Researcher: A methionine near the target's N-terminus lies against the binder's first helix, among both greasy and acidic side chains. The target is a Bacillota acetyltransferase, and the design is a 72-residue minibinder.

Target: MKMSEFKRMVAGELYKASKVEPEYKPDNNRALNQEINQLNLLDTEKIVALEKELFGQTGDELFVNPPLYIDYGKNTRIGQRFYANMDCIFLDVAPITIGDDVMFGPRVSLITASHPIDAGVRQRGLEYGKAITIGNRVWLGAGVIVNPGVTIGENTIVGSGTVVTKNLPANVIAVGNPARILREITDSDRLYWEEKENEYYEK

Starting binder: MDSEDFLDQLFDAAMAGDKDKAVALLEEAKGSPEHMRRAKELLENLAGMPHSDLIKELKDRVDSMLDELGRR

Modelled complex:
């Protein structure tokens, strides 16, 4: 028995988008995405309700500032308390998994889609996807691009404008294009920021 | 079974959380580099879907099977 085109797509095999079975085509969900992006920004309860319908799974507390852009939406699964600023892209031909307490700056792009390097094969409509995983407590700065197949470990911070081309371990700060590890996040960071927090509450 | 049929069955078993079926599929196919390469890629894409603990375990098994194939 041959795999359905949808299974091929989600599994990271070569597929043709034109052959994805009608029951899986994203047309209704893309219309929902357009609706969200046209709402009055003050309609926050409606925005959130529609965003929960747009994605395949979310936590109870979710807010993605419109505009946002999905491909399928249903292939994106999000944990608790996700926040994203405006202009984020979730190109989820392959699964995107986002953990708890993640936040994105504006214009973050999660790109699971890729194409064969050979131009002939690419011109014949073949493409594939590689899943992206964003660990718990990750913070992606403004304009970060995450390439296909990347896993970003928990608690890692990615500086604005970074292009993440390979997996990043947990508990680091990474910057650059391509991304490089700037340093580890340590207890010194925690102690410093807890002291600043104490100053705030004692004001 | 050919690698397409193997992969289709592995996909369904993994998504259903059917560990016994998934492990049996991998054990039967473990001597084939093609089956194991395709299994590895499939399981990498399914990380974070429902049954993530099972999927991680299956990925570890495939990595071990690939290491064994590489030693031969």
């Amino acid at each position: 028995m041959k795999m359905s085109e949808f299974k091929r797509m989600v599994a990271g095999e070569l597929y043709k988008a034109s052959k994805v079975e009608p029951e899986y085509k994203p047309d209704n969900n893309r219309a929902l995405n357009q609706e969200i992006n046209q709402l009055n920004l003050l309609d926050t309860e409606k925005i959130v309700a529609l965003e929960k319908e747009l994605f395949g799974q979310t936590g109870d507390e979710l807010f993605v500032n419109p505009p946002l852009y999905i491909d399928y939406g249903k292939n994106t699964r999000i944990g608790q308390r996700f926040y994203a600023n405006m202009d984020c892209i979730f190109l989820d031909v392959a699964p995107i998994t986002i953990g708890d307490d993640v936040m994105f700056g504006p214009r973050v792009s999660l790109i699971t889609a890729s194409h064969p390097i050979d131009a002939g094969v690419r011109q014949r409509g073949l493409e594939y996807g590689k899943a992206i995983t964003i660990g718990n407590r990750v913070w992606l700065g403004a304009g970060v691009i995450v390439n296909p197949g990347v896993t970003i470990g928990e608690n890692t911070i990615v500086g604005s404008g970074t292009v993440v081309t390979k997996n990043l371990p947990a508990n680091v700060i990474a910057v650059g294009n391509p991304a490089r590890i700037l340093r580890e996040i340590t207890d010194s960071d925690r102690l410093y920021w807890e002291e600043k927090e104490n100053e705030y509450y004692e004001k | 079974m050919d690698s397409e049929d193997f992969l289709d069955q592995l996909f369904d078993a993994a998504m259903a959380g059917d560990k016994d079926k998934a492990v049996a599929l991998l054990e039967e196919a473990k001597g084939s580099p093609e089956h194991m390469r395709r299994a590895k890629e499939l399981l990498e894409n399914l990380a974070g879907m429902p049954h993530s603990d099972l999927i991680k375990e299956l990925k570890d098994r495939v990595d071990s099977m690939l290491d064994e194939l590489g030693r031969r």

How do they meet?

Modeller: Every structure and outcome here is a model's prediction, untested by experiment. That methionine is target Met3, covered by binder Glu4, Leu7, Asp8 and Phe11. The binder's third helix lies against target Ala11 and neighbouring loops, and the binder loop after it reaches target Arg77 and Pro95. This design is our first reference.

Researcher: What do the binder changes F11D, R38K, A47Q and P50Y do?

Modeller: The modelled interface deteriorates sharply, leaving no reliable binding arrangement. Phe11 in the reference rests on target Met3, Lys7 and Val10. Aspartate plausibly suits that largely nonpolar surface poorly, though the other changes may contribute.

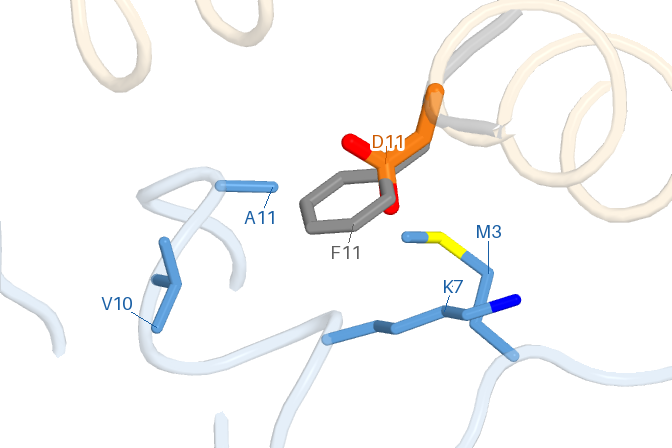
F11D overlaid on the reference pose, with the old side chain gray, the new one orange, and target Met3, Lys7, Val10 and Ala11 blue. These views use one predicted model apiece and draw its polar contacts as dashes; a bond that most other predictions lack is treated as absent in the text.

Researcher: And E4N, D8E, N45L and M49Y?

Modeller: That mutant is far inferior by the score and cannot be placed confidently. Binder Asn45, in helix 3, normally hydrogen-bonds to the backbone of target Val10, Gly129 and Ala131, which leucine's side chain cannot do. E4N also removes the charge that pairs with target Arg8. Either loss could matter.

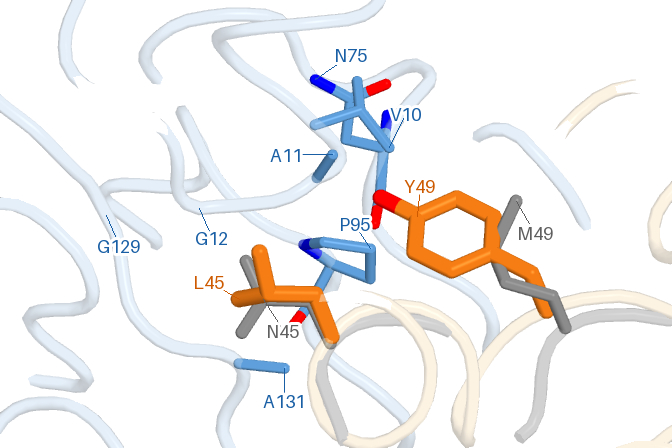
N45L and M49Y overlaid on the reference pose, with target Val10, Pro95, Gly129 and Ala131.

Researcher: What about D5T with M49G?

Modeller: The modelled interface holds about level, so the reference stays. Glycine gives up the binder loop's packing against target Pro95, while position 5 only grazes the target's N-terminus either way. That suggests Met49's packing is dispensable here.

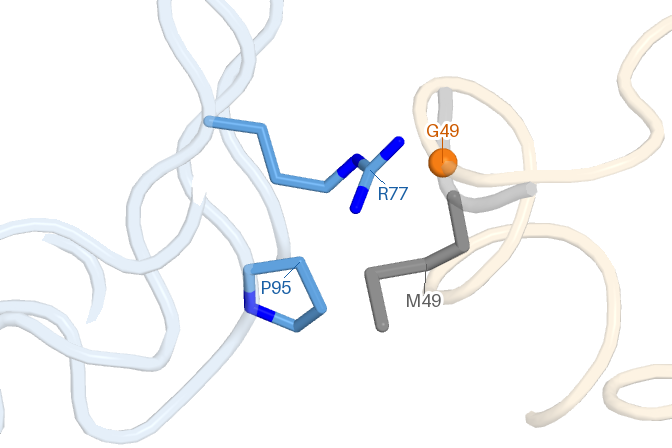
M49G beside target Arg77 and Pro95.

Researcher: How do E4V and F11Q fare?

Modeller: By the score, the mutant is far inferior, and its placement is uncertain. Valine cannot keep Glu4's salt bridge to target Arg8, and glutamine replaces the ring lying on target Met3 and Val10. Even an uncharged polar group may be a poor substitute there.

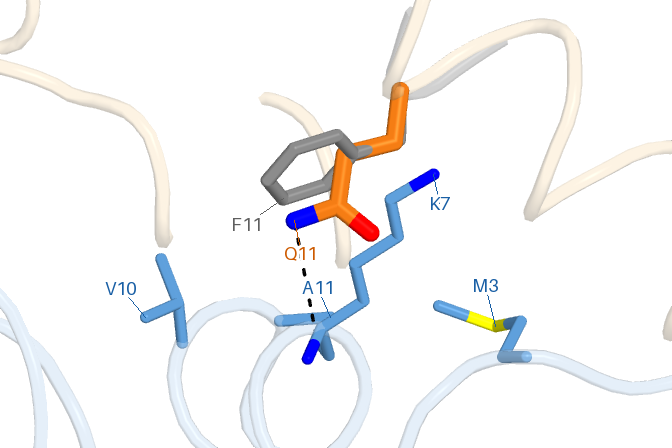
F11Q with target Met3, Lys7, Val10 and Ala11.

Researcher: Suppose the changes are D8S, F11K, R38Y and A47N.

Modeller: The modelled interface deteriorates greatly, with no dependable pose. Binder Asp8 and Arg38 lose the charges that pair with target Lys7 and Glu13, respectively. Lysine at 11 would also bring a positive charge near Lys7, possibly adding repulsion to lost packing.

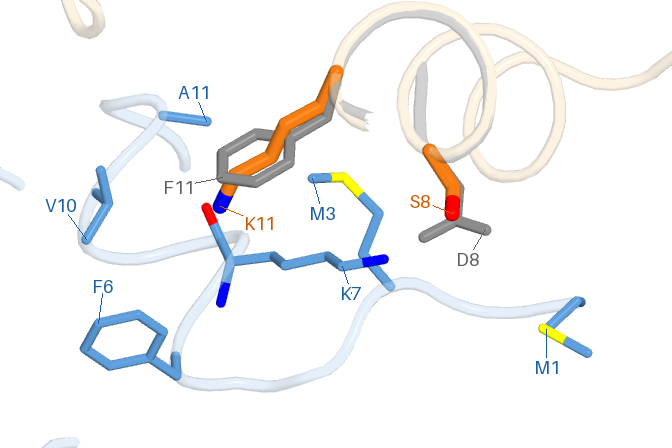
F11K and D8S overlaid on the reference pose, with target Met3, Lys7 and Val10.

Researcher: And F11E, D12Q, E41R and L42W?

Modeller: This one is also far inferior by the score, and no clear docking emerges. It sacrifices the Phe11 ring and Asp12's salt bridge to target Lys7. Tryptophan may also be too bulky where Leu42 meets target Ala11.

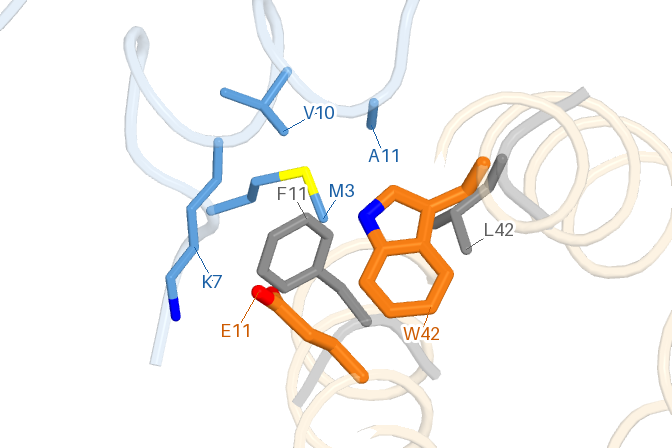
F11E and L42W near target Met3, Lys7, Val10 and Ala11.

Researcher: What happens with E4D and D60S?

Modeller: The modelled interface improves, and this mutant becomes the reference. Asp4 keeps the salt bridge to target Arg8 and the hydrogen bond to Met3's backbone, although it stops packing against Met3. Position 60, in helix 4, makes no lasting target contact in either form. The contacts do not explain the gain.

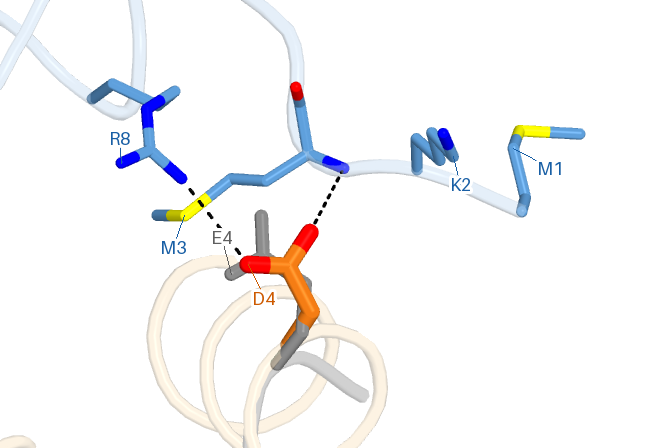
E4D with target Met1, Lys2, Met3 and Arg8.

Researcher: On that background, what of D5T, L42M, A47K and P50E?

Modeller: The result is superior by the score, so all four carry forward. Lys47, at the end of helix 3, hydrogen-bonds to target Thr151, where alanine had no stable contact. In the loop, Glu50 turns proline's packing against target Arg77 into a salt bridge. Met42 rests on target Ala11 as leucine did, Thr5 remains peripheral, and Asp4 loses its hydrogen bond to target Met3. The new polar pairings are a plausible source of the gain, but neither is isolated.

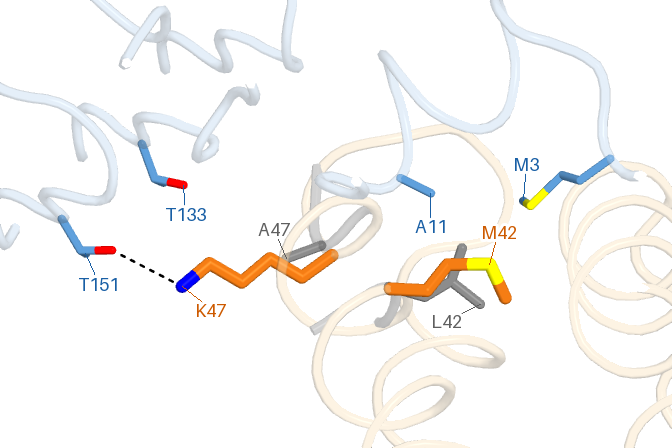
L42M and A47K with target Met3, Ala11, Thr133 and Thr151.

Researcher: What if M42L is combined with E50Y?

Modeller: The modelled interface deteriorates. Leucine still meets target Ala11, but tyrosine only brushes Arg77. Losing that salt bridge is a likely cost, despite a new hydrogen bond from binder Gly48's backbone to target Thr97.

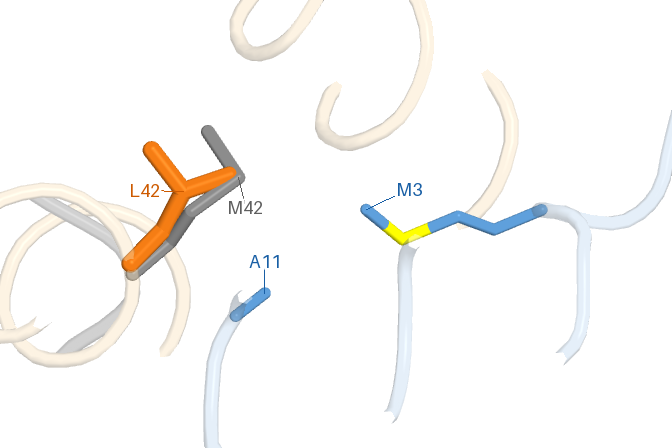
M42L beside target Met3 and Ala11.

Researcher: How about D4G, D8P, K47R and E50W?

Modeller: They leave the mutant far inferior by the score, without a trustworthy pose. The acids facing target Arg8, Lys7 and Arg77 all disappear. Glycine and proline also tend to destabilize helices, so helix 1 itself may suffer.

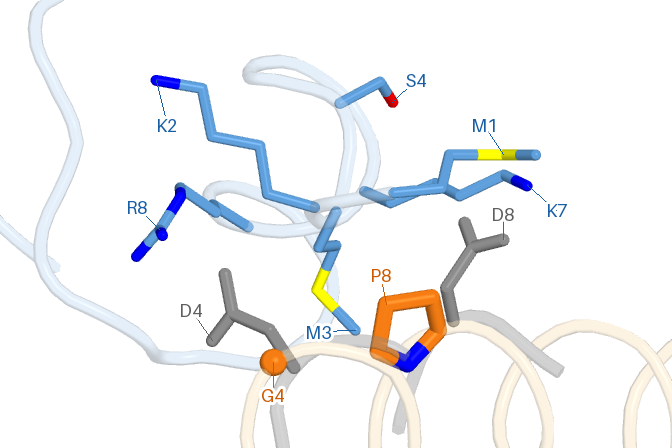
D8P and D4G with target Met3, Lys7 and Arg8.

Researcher: And S3A, E41N, S52P and K59R?

Modeller: Here the modelled interface improves, giving a new reference. Binder Glu41, in helix 3, sat near the similarly charged target Glu13. Asn41 removes that mismatch and hydrogen-bonds to the backbone of target Gly12, while Phe11 gains packing on target Ala11. The other changed positions have no persistent target contact, so E41N is the likeliest contributor, though indirect effects remain possible.

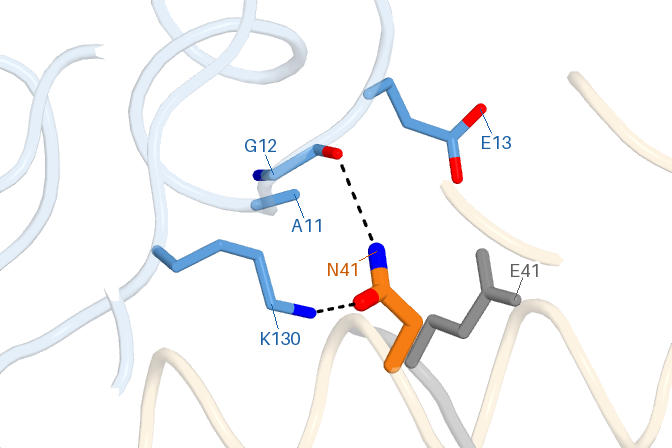
E41N with target Ala11, Gly12, Glu13 and Lys130.

Researcher: What comes of M42Q and E44D?

Modeller: By the score, that pair is inferior. Gln42 still lies against target Ala11, and either acid at 44 only skims target Ala131. The contacts hardly differ, though a polar amide may suit Ala11's methyl group less well than methionine does.

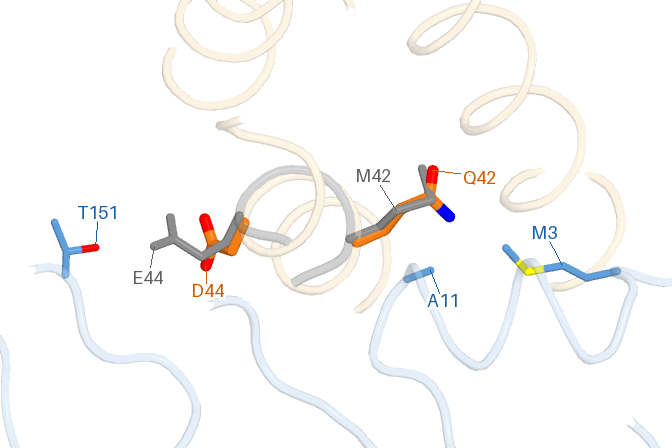
M42Q and E44D with target Met3, Ala11 and Thr151.

Researcher: Consider D8E, M42I, M49V and I55V.

Modeller: The modelled interface deteriorates. Glu8 keeps the salt bridge to target Lys7 and adds packing there, Ile42 stays on target Ala11, and position 55 remains off the interface. However, Val49 lacks the packing Met49 now makes on target Arg77, and binder Leu7 loses target Met3. Poorer packing may outweigh new hydrogen bonds from binder Asn41 to target Glu13 and from binder Gly48 to target Thr97.

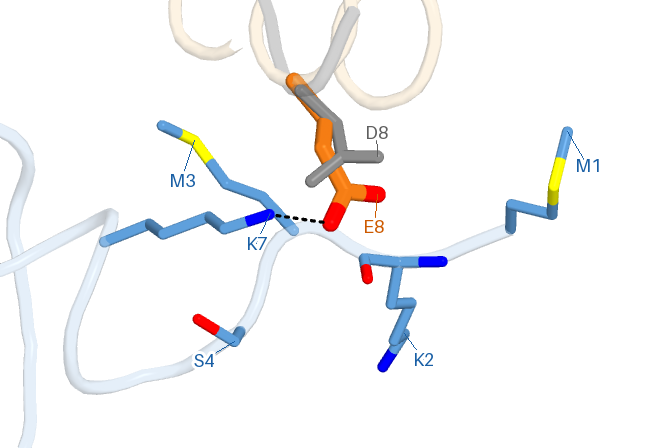
D8E beside target Met3, Ser4 and Lys7.

Researcher: What about T5M, M42A, G48S and E50P?

Modeller: This mutant is inferior by the score. Met5 loses the hydrogen bond that Thr5 makes to target Met1's backbone in the current reference. Ala42 scarcely reaches target Ala11, and Pro50 forfeits the salt bridge with target Arg77. Ser48's added packing on target Thr97 apparently cannot compensate.

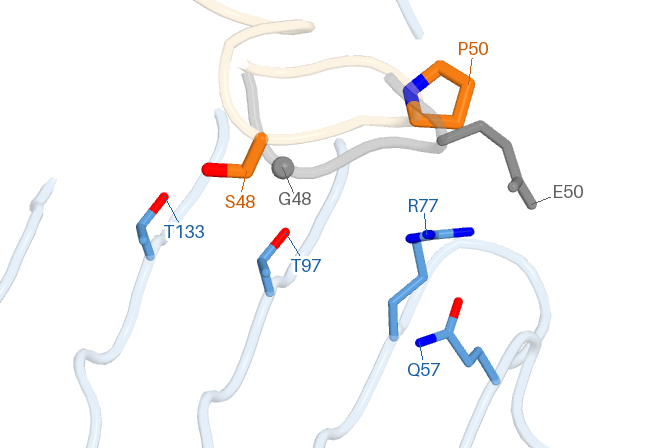
G48S and E50P with target Gln57, Arg77, Thr97 and Thr133.

Researcher: And T5K, F11R, D12L and K47G?

Modeller: The modelled interface deteriorates severely, and the binder's position becomes uncertain. Arginine replaces the ring beside target Lys7 just as leucine removes a neighbouring acid, probably spoiling both packing and charge balance. Glycine also removes the side chain bonded to target Thr151.

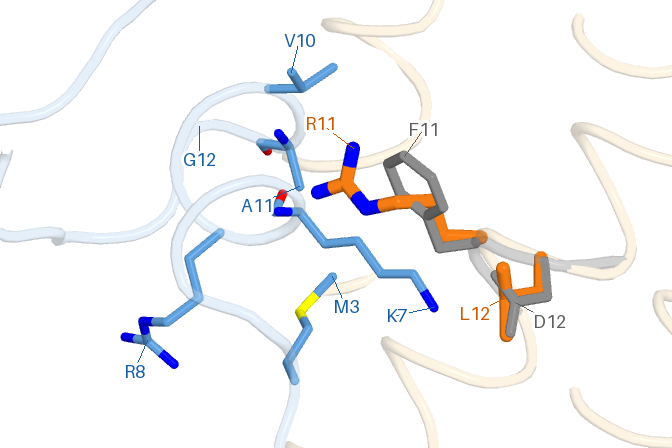
F11R and D12L overlaid on the reference pose, with target Met3, Lys7, Arg8 and Val10.

Researcher: How does K47P with M49N compare?

Modeller: It is far inferior by the score. Pro47 trades the hydrogen bond to target Thr151 for packing on Pro95. Asn49 leaves Pro95, packs against target Arg77 and Thr97, and hydrogen-bonds to Gln57. Those exchanges hardly explain so large a drop; proline may distort the end of helix 3.

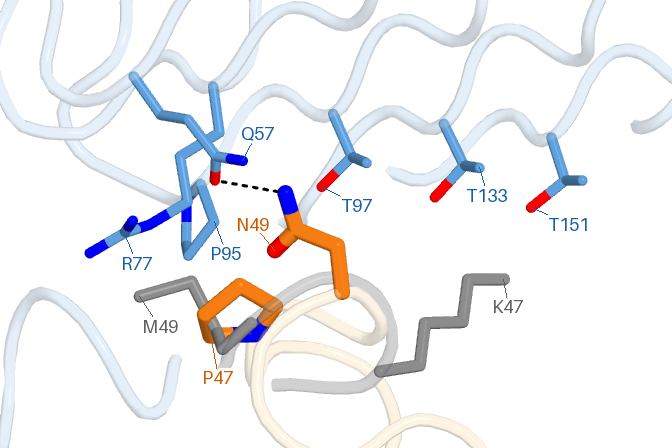
M49N and K47P with target Gln57, Arg77, Pro95 and Thr151.

Researcher: What do T5D, N41R, M42L and M49P give?

Modeller: The modelled interface deteriorates. Arg41 gains a salt bridge to target Glu13, but packs against Gly12 instead of hydrogen-bonding to it. Asp5 loses the bond to target Met1, Pro49 loses target Pro95, and Leu42 retains target Ala11. An added charge pair does not guarantee a net gain.

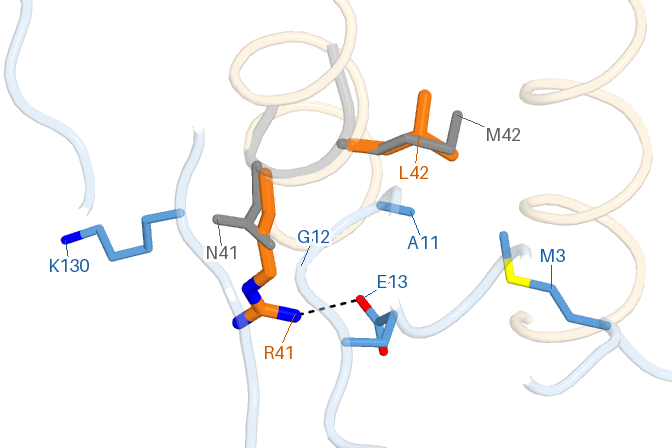
N41R and M42L with target Ala11, Gly12 and Glu13.

Researcher: And F11E, N41Q, N45Q and K47H?

Modeller: By the score it is far inferior, with no convincing bound arrangement. The ring at 11 again gives way to a charge, and the lysine bonded to target Thr151 is replaced. Glutamines keep the amide chemistry at 41 and 45, but their extra length may misalign the hydrogen bonds to the target backbone.

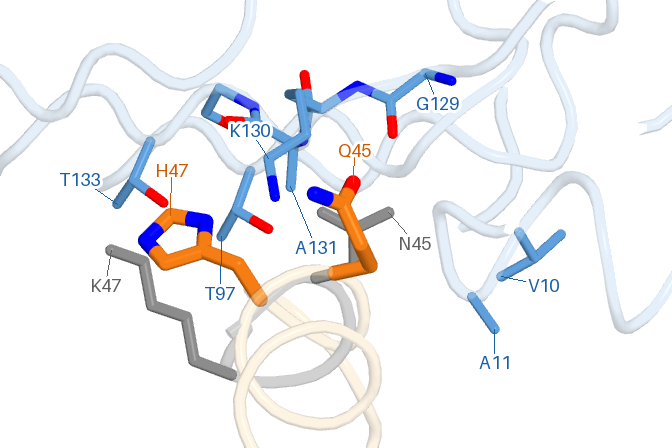
N45Q and K47H overlaid on the reference pose, with target Val10, Gly129, Ala131 and Thr133.

Researcher: Which design is best overall?

Modeller: The one combining E4D and D60S, then D5T, L42M, A47K and P50E, then S3A, E41N, S52P and K59R. It is far superior to the start by the score, and its interface is predicted with confidence.

Final binder: MDADTFLDQLFDAAMAGDKDKAVALLEEAKGSPEHMRRAKNMLENLKGMEHPDLIKELRSRVDSMLDELGRR

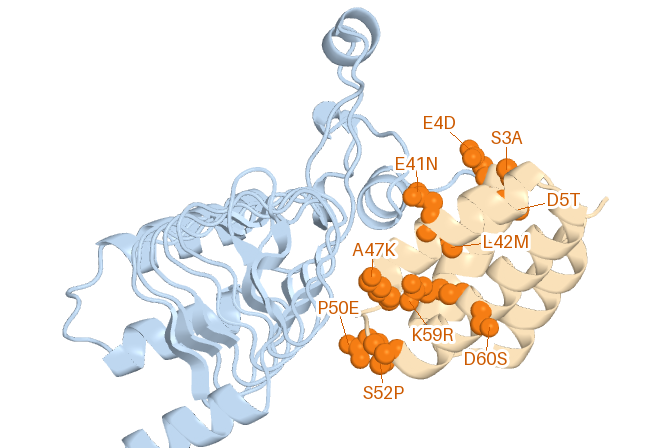
The final complex, with the target pale blue, the binder pale orange and side chains that differ from the start as orange spheres.

Researcher: So what does this target want from a binder?

Modeller: In helix 1, the predictions favor a hydrophobic ring, Phe11, against target Met3, Lys7, Val10 and Ala11, supported by Leu7. Acids complement the nearby charges, with binder Asp4 facing target Arg8, and Asp8 and Asp12 facing target Lys7.

In helix 3, they favor short amides at 41 and 45 for bonding to the target backbone, and methionine at 42 over target Ala11. Binder Arg38 pairs with target Glu13, Lys47 reaches target Thr151, and the loop's Glu50 meets target Arg77.

Because the changes come in groups, each position's role is an inference. Still, the predictions argue against polar or charged residues at 11, stripping the acids that face the target's positive charges, and putting proline into the contacting helices.